# Fitting a minibinder to a Knr4/Smi1-like protein

A leucine on the target's surface lay where two helices of the starting binder came together, near a loop rich in glycine and acidic residues. The target was a Knr4/Smi1-like domain-containing protein from Burkholderiales, and the binder had 86 residues.

Target sequence: MLFGHKEDFAIEAMVEPDLIPPSSVWGRTRIWCEGTPLGDYSKEHCGLPSEHLEELYRDLPTLWHKGFEGMSDADIFRYLDASLYGYRDGGEIDDDRNLMQSVQDGPKLGSFIFLTNWEEMFDREGKAFILCPDGKMVRIIVQSLDQLTYRSLTTSVVAVQMACESFSSWLKEESVRLSTNNRAPTHT

Starting binder: SEEEIEMILDIMEEHLEKIMEEASEEDRERLRELFERLRNSKDPEEKKEIIEQMREVLPKLYRQKINQYDIYISIKALNEIEEIVS

Predicted starting complex, target first:
């Protein structure tokens, strides 16, 4: 199933064909933005990122921090990577914040996390963050696998929210099908 | 103070539990053992020894599917405890 447009924003997902009801929903997911695939679609029998995508749908228009004003996407990435993970350009850093400051920053800055530590199909991606500077434009900043460079991908709040909503509706139908007898209903 | 250390340990425990959910059984049991010893120790030098052992385990977990944020918070907690007992 493809929810959205690969050249803009899309969620690609499937349920594993070998599941026998009653079953949890296991499958595969890949994200697309600007024709760039994100995630390992060969990784089978993963959990689907439904909670992460529901949170993204809800919170996306507000995903901005005033402190990012005037910063490049690379500098925003470096700030988030340092603040959340203690890394900069692939190296460990010794930041000046004490434990309580770092714990307080986690909920505030953690909302920008995209794909990282989601489901197993995203484990081989570079770190990523998602931003919405103006309630309409969305920027996704992806670190290269060598951790030295950054790529910015652009989409819209509407494109992301429509894809998330379509995915959520499809997943609800599949969840119902897999919670019933060995034959899924032929209509909803 | 002991109150400060106990508060830091409570914070650390929350993040260690998340780490242990994803860690191998061997690493989970090692971390649980070290954390219990750290909480129950009354000797500052023993605390320092336990902290050094945890510093050897935690960074190796970055190569597993474990939230790097929880590891980073745990390392910061260890550093603050060591500062207090030093």
């Amino acid at each position: 199933m493809l929810f959205g447009h690969k050249e803009d924003f899309a969620i690609e997902a499937m349920v594993e064909p070998d599941l026998i009801p009653p079953s949890s929903v296991w499958g595969r997911t890949r994200i697309w933005c600007e024709g760039t695939p994100l995630g390992d679609y060969s990784k089978e029998h993963c959990g689907l990122p439904s909670e992460h995508l529901e949170e993204l749908y809800r919170d996306l228009p507000t995903l901005w921090h005033k402190g990012f004003e005037g910063m490049s996407d690379a500098d925003i990435f470096r700030y988030l990577d340092a603040s959340l993970y203690g890394y900069r350009d692939g190296g460990e850093i010794d930041d000046d914040r004490n434990l309580m400051q770092s714990v307080q920053d986690g909920p505030k800055l953690g909302s920008f996390i995209f794909l990282t530590n989601w489901e197993e199909m995203f484990d081989r991606e570079g770190k990523a963050f998602i931003l919405c500077p103006d309630g309409k434009m969305v920027r996704i900043i992806v670190q290269s696998l060598d951790q030295l460079t950054y790529r910015s991908l652009t989409t819209s709040v509407v494109a992301v929210q429509m894809a998330c909503e379509s995915f959520s509706s499809w997943l609800k139908e599949e969840s119902v099908r897999l919670s019933t007898n060995n034959r899924a209903p032929t209509h909803t | 103070s002991e109150e400060e250390i106990e508060m830091i340990l409570d914070i650390m425990e929350e993040h260690l539990e998340k780490i242990m959910e994803e860690a191998s059984e061997e690493d989970r049991e090692r971390l649980r053992e070290l954390f219990e010893r750290l909480r129950n120790s009354k000797d500052p030098e023993e605390k320092k020894e336990i902290i050094e052992q945890m510093r050897e385990v935690l960074p190796k977990l970055y190569r597993q599917k474990i939230n790097q944020y929880d590891i980073y918070i745990s390392i910061k907690a260890l550093n603050e405890i060591e500062e207090i007992v030093s």

All structures and binding changes here came from computer modelling of the interface, and none was measured.

That leucine was target L99. Every replacement below was in the binder, and all residues named with numbers of 83 or above belong to the target. Each variant was built on the current lead, initially the starting design, and compared with it.

## Q to T at position 68, Y to N at position 72

Both residues sat in the binder's fourth helix. Q68 lay against target Y85 and hydrogen-bonded to K127, while Y72 covered Y85 and G86 and hydrogen-bonded to D95. The result was a large predicted loss. No reliable binding pose emerged, perhaps because the shorter side chains left Y85 uncovered.

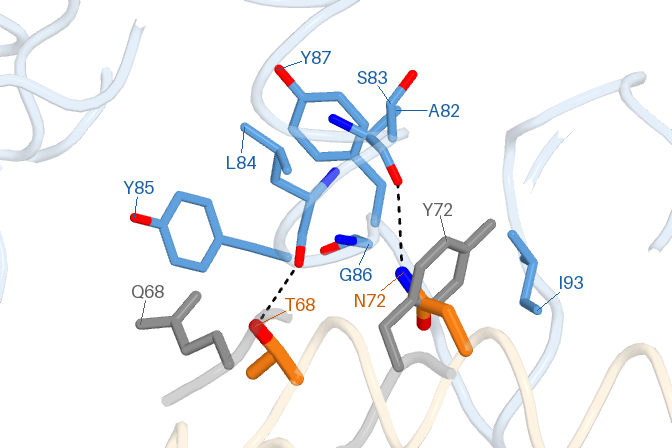
Y to N at position 72 and Q to T at position 68 near target Y85 and G86, with old side chains gray, new ones orange and target residues blue, as in all close-ups. These views use one predicted model apiece and draw its polar contacts as dashes; the description keeps to bonds found in a majority of the models.

## I to K at position 8, Y to N at position 72

I8, in the first helix, rested on target L99, and Y72 lay over Y85 and G86. This variant was predicted to bind worse, and its placement was uncertain. A charge beside leucine or the missing ring could have been responsible.

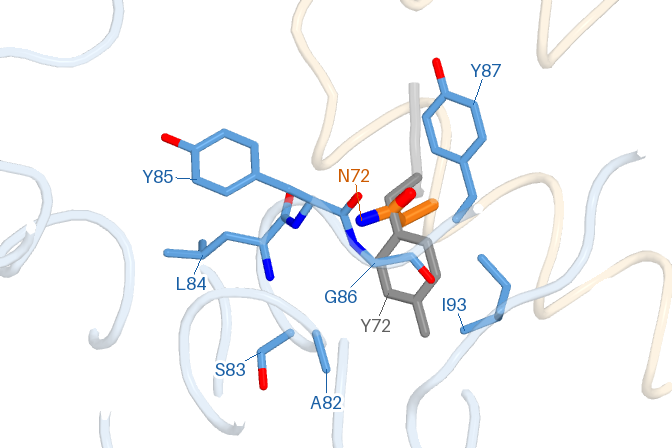
Y to N at position 72 near target Y85 and G86.

## I to D at position 11, Y to W at position 62, Y to L at position 72

First-helix I11 touched target L99, third-helix Y62 touched Y87, and Y72 reached D95. These replacements were expected to reduce affinity sharply. The model found no dependable pose. Aspartate is a poor partner for leucine, and L72 could offer D95 no side-chain hydrogen bond.

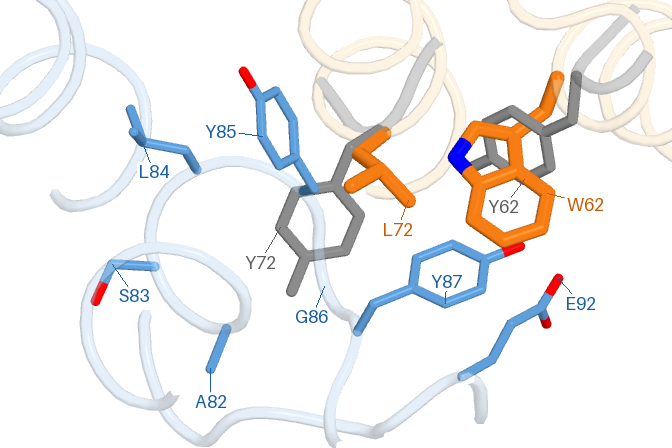
Y to L at position 72 and Y to W at position 62, overlaid on the lead's pose near target Y85 and Y87.

## K to L at position 65, Y to T at position 69, A to V at position 77

Loop residue K65 met target D123. In the fourth helix, Y69 lay against L84, Y85 and G106 and hydrogen-bonded to the S102 backbone, while A77 touched L99. The combination was predicted to be strongly deleterious, with no trustworthy pose. Threonine probably could not fill the ring's space, though the other replacements may have contributed.

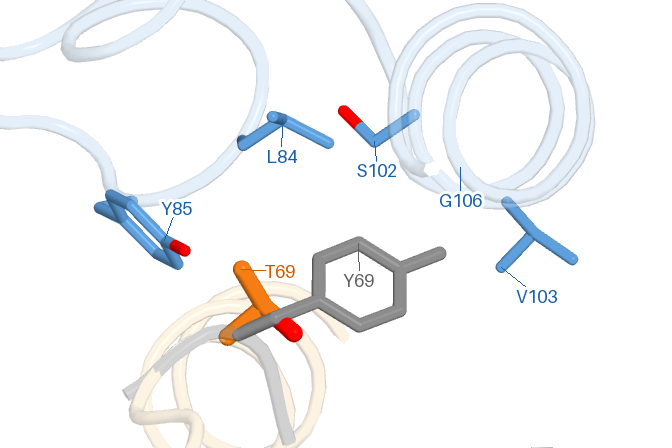
Y to T at position 69, overlaid on the lead's pose near target L84 and G106.

## K to E at position 65, N to H at position 67

In the loop before the fourth helix, K65 contacted target D123 and N67 hydrogen-bonded to N117. A predicted loss followed. The pose was unresolved, but glutamate near D123 might have introduced repulsion.

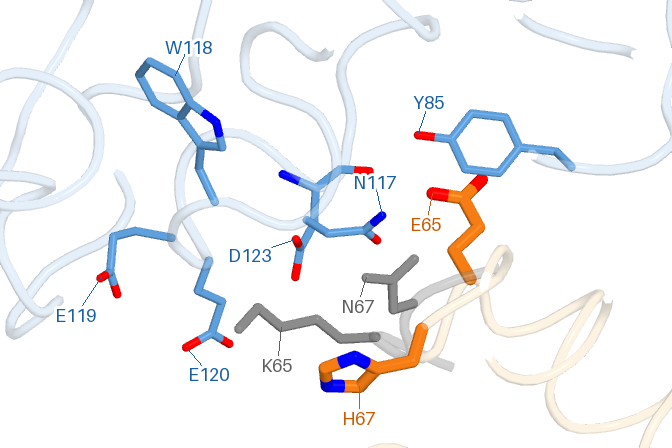
K to E at position 65 and N to H at position 67, overlaid on the lead's pose near target N117 and D123.

## Y to R at position 62, A to D at position 77

Y62 leaned on target Y87, and A77 on L99. The variant was predicted to bind much worse and could not be placed reliably. Both replacements put charges at largely nonpolar contacts, a plausible cost.

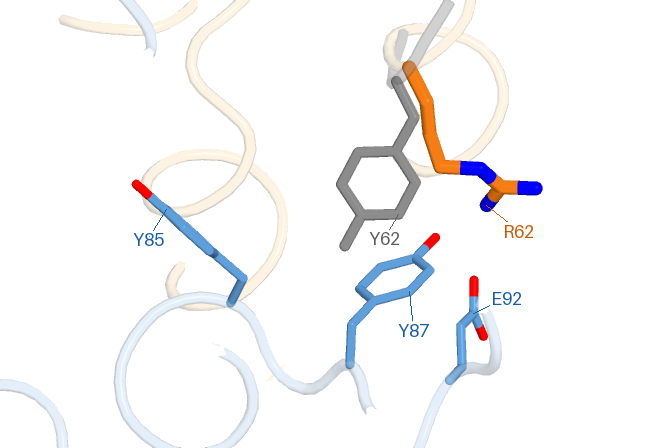
Y to R at position 62, overlaid on the lead's pose near target Y87.

## Y to F at position 69, E to L at position 82

Y69 spanned target L84, Y85 and G106 and hydrogen-bonded to the S102 backbone. E82, late in the same helix, had no lasting target contact. The pair was expected to enhance affinity and became the current lead.

F69 lay against L84, S102 and G106 without the hydrogen bond, suggesting that the ring mattered more than the hydroxyl. Elsewhere, I11 reached M100 and Y62 bonded to the Y85 backbone, while Q68 lost K127. L82 stayed off the target, although an indirect contribution could not be excluded.

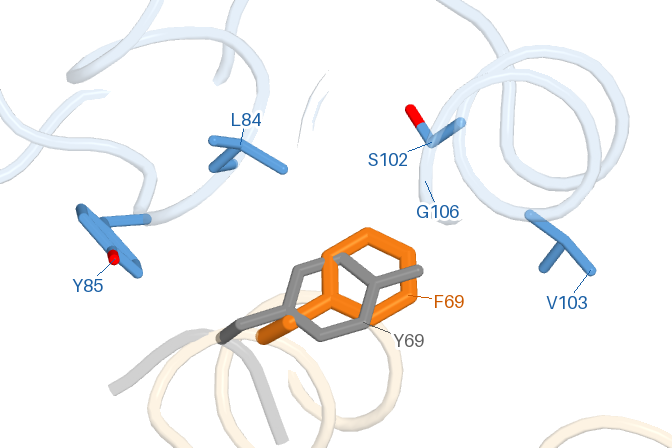
Y to F at position 69 near target L84, S102 and G106.

## I to H at position 66, Y to Q at position 72, E to V at position 80

Loop residue I66 grazed target N117. Y72 now lay along S83 through G86 and hydrogen-bonded to D95. Fourth-helix E80 touched L99 and bonded to its backbone. The predicted loss was large, and no credible pose remained. Glutamine lacks a ring, and valine cannot make E80's hydrogen bond, so either may have hurt.

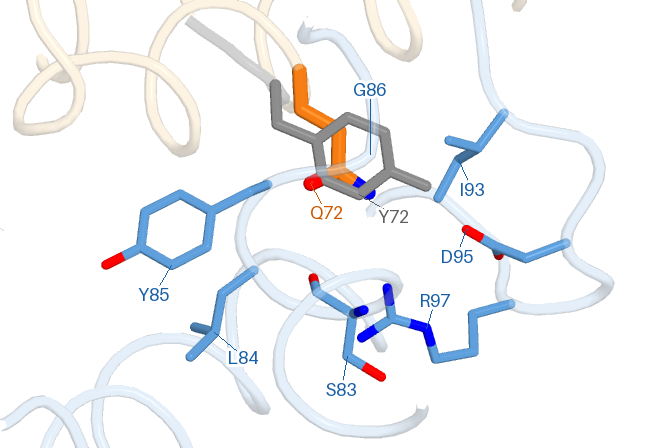
Y to Q at position 72 near target G86 and D95.

## P to G at position 59, Y to H at position 72, I to V at position 75

Third-helix P59 brushed target E92. Y72 bridged the S83 to G86 stretch and D95, while I75, a turn further along, had no persistent contact. The variant was predicted to bind better and took over as the current lead.

H72 kept a hydrogen bond to D95, added one to the G86 backbone and touched I93. V75 nestled against Y87, G91 and I93, whereas G59 only skimmed Y87. Binder R55 bonded to the G90 backbone, and K76 gained I93 but lost a salt bridge to D94. Smaller side chains may have let the target loop settle closer, though no replacement was tested alone.

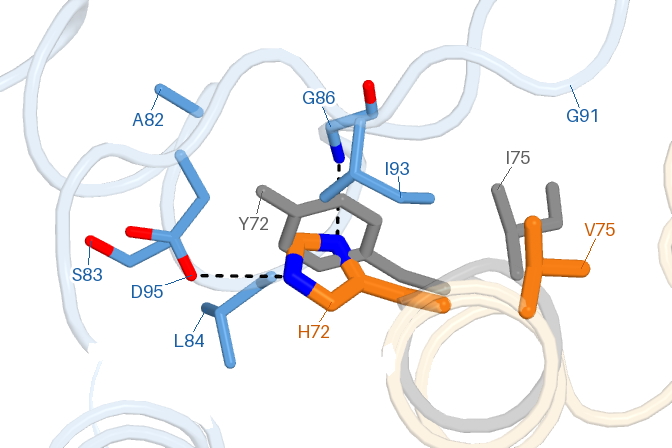
Y to H at position 72 and I to V at position 75 near target G86, I93 and D95.

## R to Y at position 55, V to L at position 75

Third-helix R55 hydrogen-bonded to the target G90 backbone and touched G91, while V75 met Y87, G91 and I93. This pair was predicted to be deleterious. Y55 made no stable contact, and L75 kept Y87 and I93 but missed G91. The hold on the glycine turn had apparently loosened.

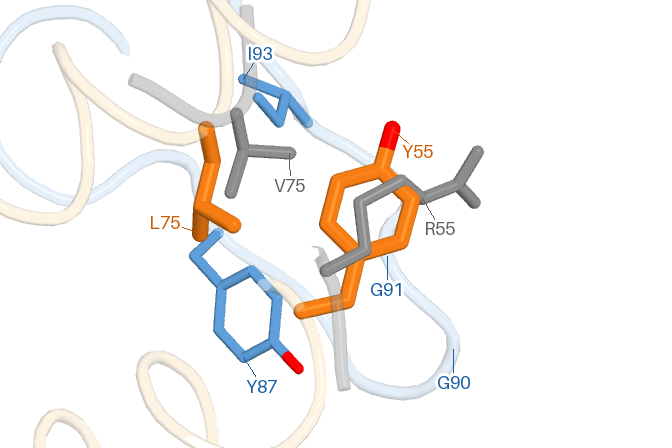
V to L at position 75 and R to Y at position 55 near target G90, G91 and I93.

## Y to W at position 62, F to Y at position 69, H to E at position 72

Y62 touched target Y87 and bonded to the Y85 backbone, F69 rested on L84 and G106, and H72 bonded to G86 and D95. A large loss was predicted. W62 touched both tyrosines but lost the hydrogen bond, while Y69 gained one to the G106 backbone. E72 kept the G86 bond but put a negative charge beside D95, a likely penalty.

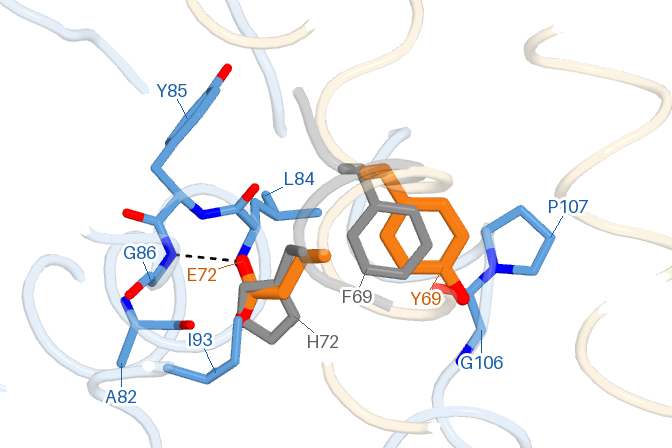
H to E at position 72 and F to Y at position 69 near target G86, I93 and G106.

## K to E at position 65, Q to H at position 68, V to S at position 75

K65 now only grazed target N117 and D123. Q68 touched Y85 and bonded to N117, and V75 sat against Y87, G91 and I93. Affinity was expected to fall steeply, and the pose was indeterminate. Serine may have been too small and polar for valine's niche, among other possible causes.

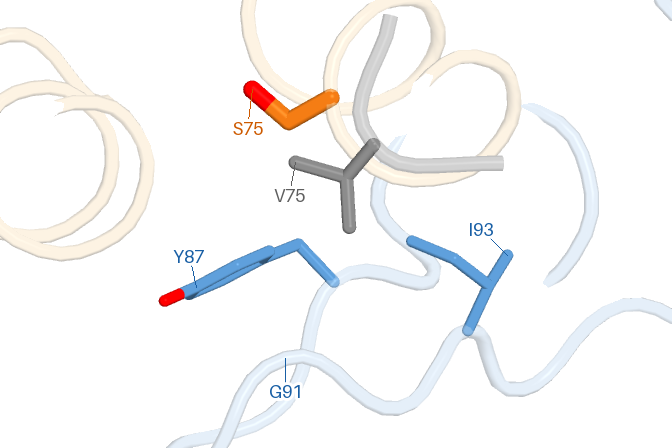
V to S at position 75, overlaid on the lead's pose near target Y87 and I93.

## R to Y at position 63, K to Q at position 76, A to L at position 77

Third-helix R63 hardly reached target D89, and A77 touched L99. K76 formed a salt bridge with D95 and hydrogen bonds to S102 and the D95 and R97 backbones. The variant was predicted to bind far worse, with no convincing pose. Glutamine could not supply the salt bridge, and leucine may have crowded L99.

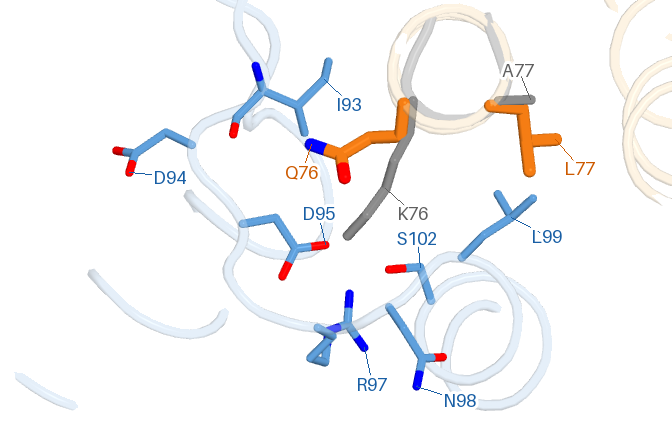
K to Q at position 76 and A to L at position 77, overlaid on the lead's pose near target D95 and L99.

## R to L at position 55, Y to F at position 62, I to L at position 73

R55 and Y62 hydrogen-bonded to the target backbone at G90 and Y85, respectively, and fourth-helix I73 touched S102 and V103. The replacements were predicted to be highly deleterious. Both hydrogen bonds vanished, though F62 kept Y87, and L73 lost V103. These small losses may have added up.

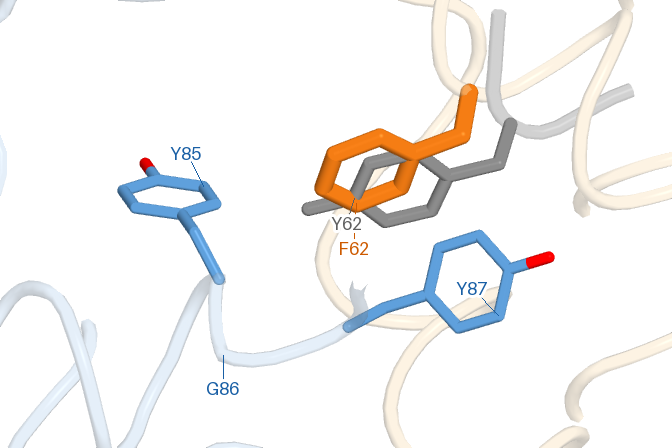
Y to F at position 62 near target Y85 and Y87.

## I to Y at position 11, F to Y at position 69, V to I at position 75

I11 lay on target L99 and M100, F69 on L84 and G106, and V75 on Y87, G91 and I93. The outcome was a large predicted loss. Y11 touched V103 instead, Y69 kept only L84, and I75 missed G91. The added bulk may have shifted the binder.

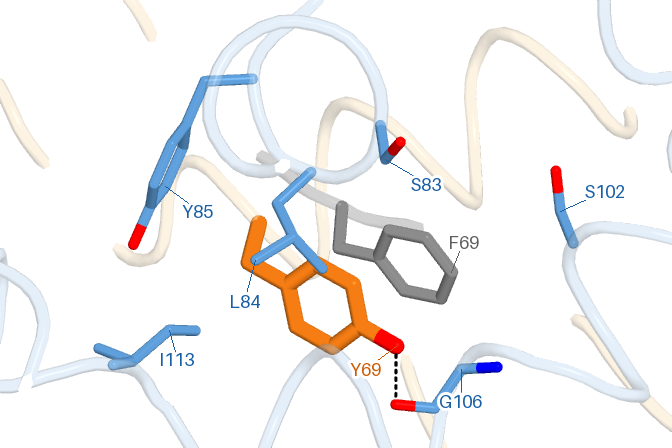
F to Y at position 69 near target L84 and G106.

## What the target wants from a binder

The best design carried Y to F at position 69, E to L at position 82, P to G at position 59, Y to H at position 72 and I to V at position 75. It was predicted to bind far better than the start, with a confidently modelled interface.

Final binder: SEEEIEMILDIMEEHLEKIMEEASEEDRERLRELFERLRNSKDPEEKKEIIEQMREVLGKLYRQKINQFDIHISVKALNEILEIVS

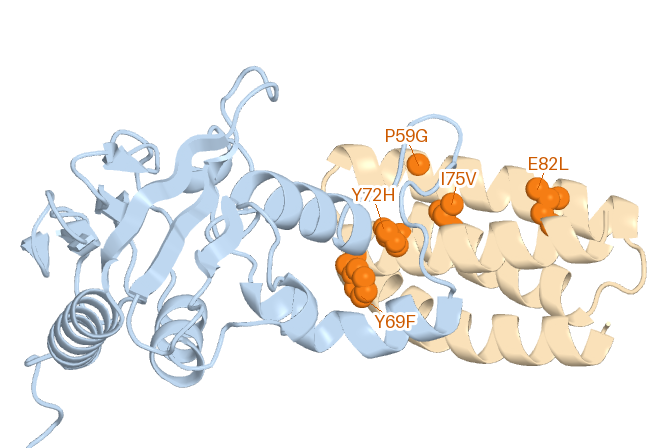
The final complex, with the target pale blue, the binder pale orange and side chains that differ from the start as orange spheres.

The predictions favored an interface carried by the fourth helix: phenylalanine at 69 against target L84 and G106, histidine at 72 bonding to G86 and D95, isoleucine at 73 on V103, compact valine at 75 beside I93, and lysine at 76 pairing with D95. Around L99 they favored nonpolar I8, I11 and A77, with E80 bonding to its backbone. R55 and Y62 supplied hydrogen bonds to the target loop's backbone, and Q68 one to N117.

Because replacements always came in groups, these preferences are inferences. The predictions argued against charges facing the L99 side chain, acids near D95 or D123, losing the rings at 69 and 72, and extra bulk at 75 or 77.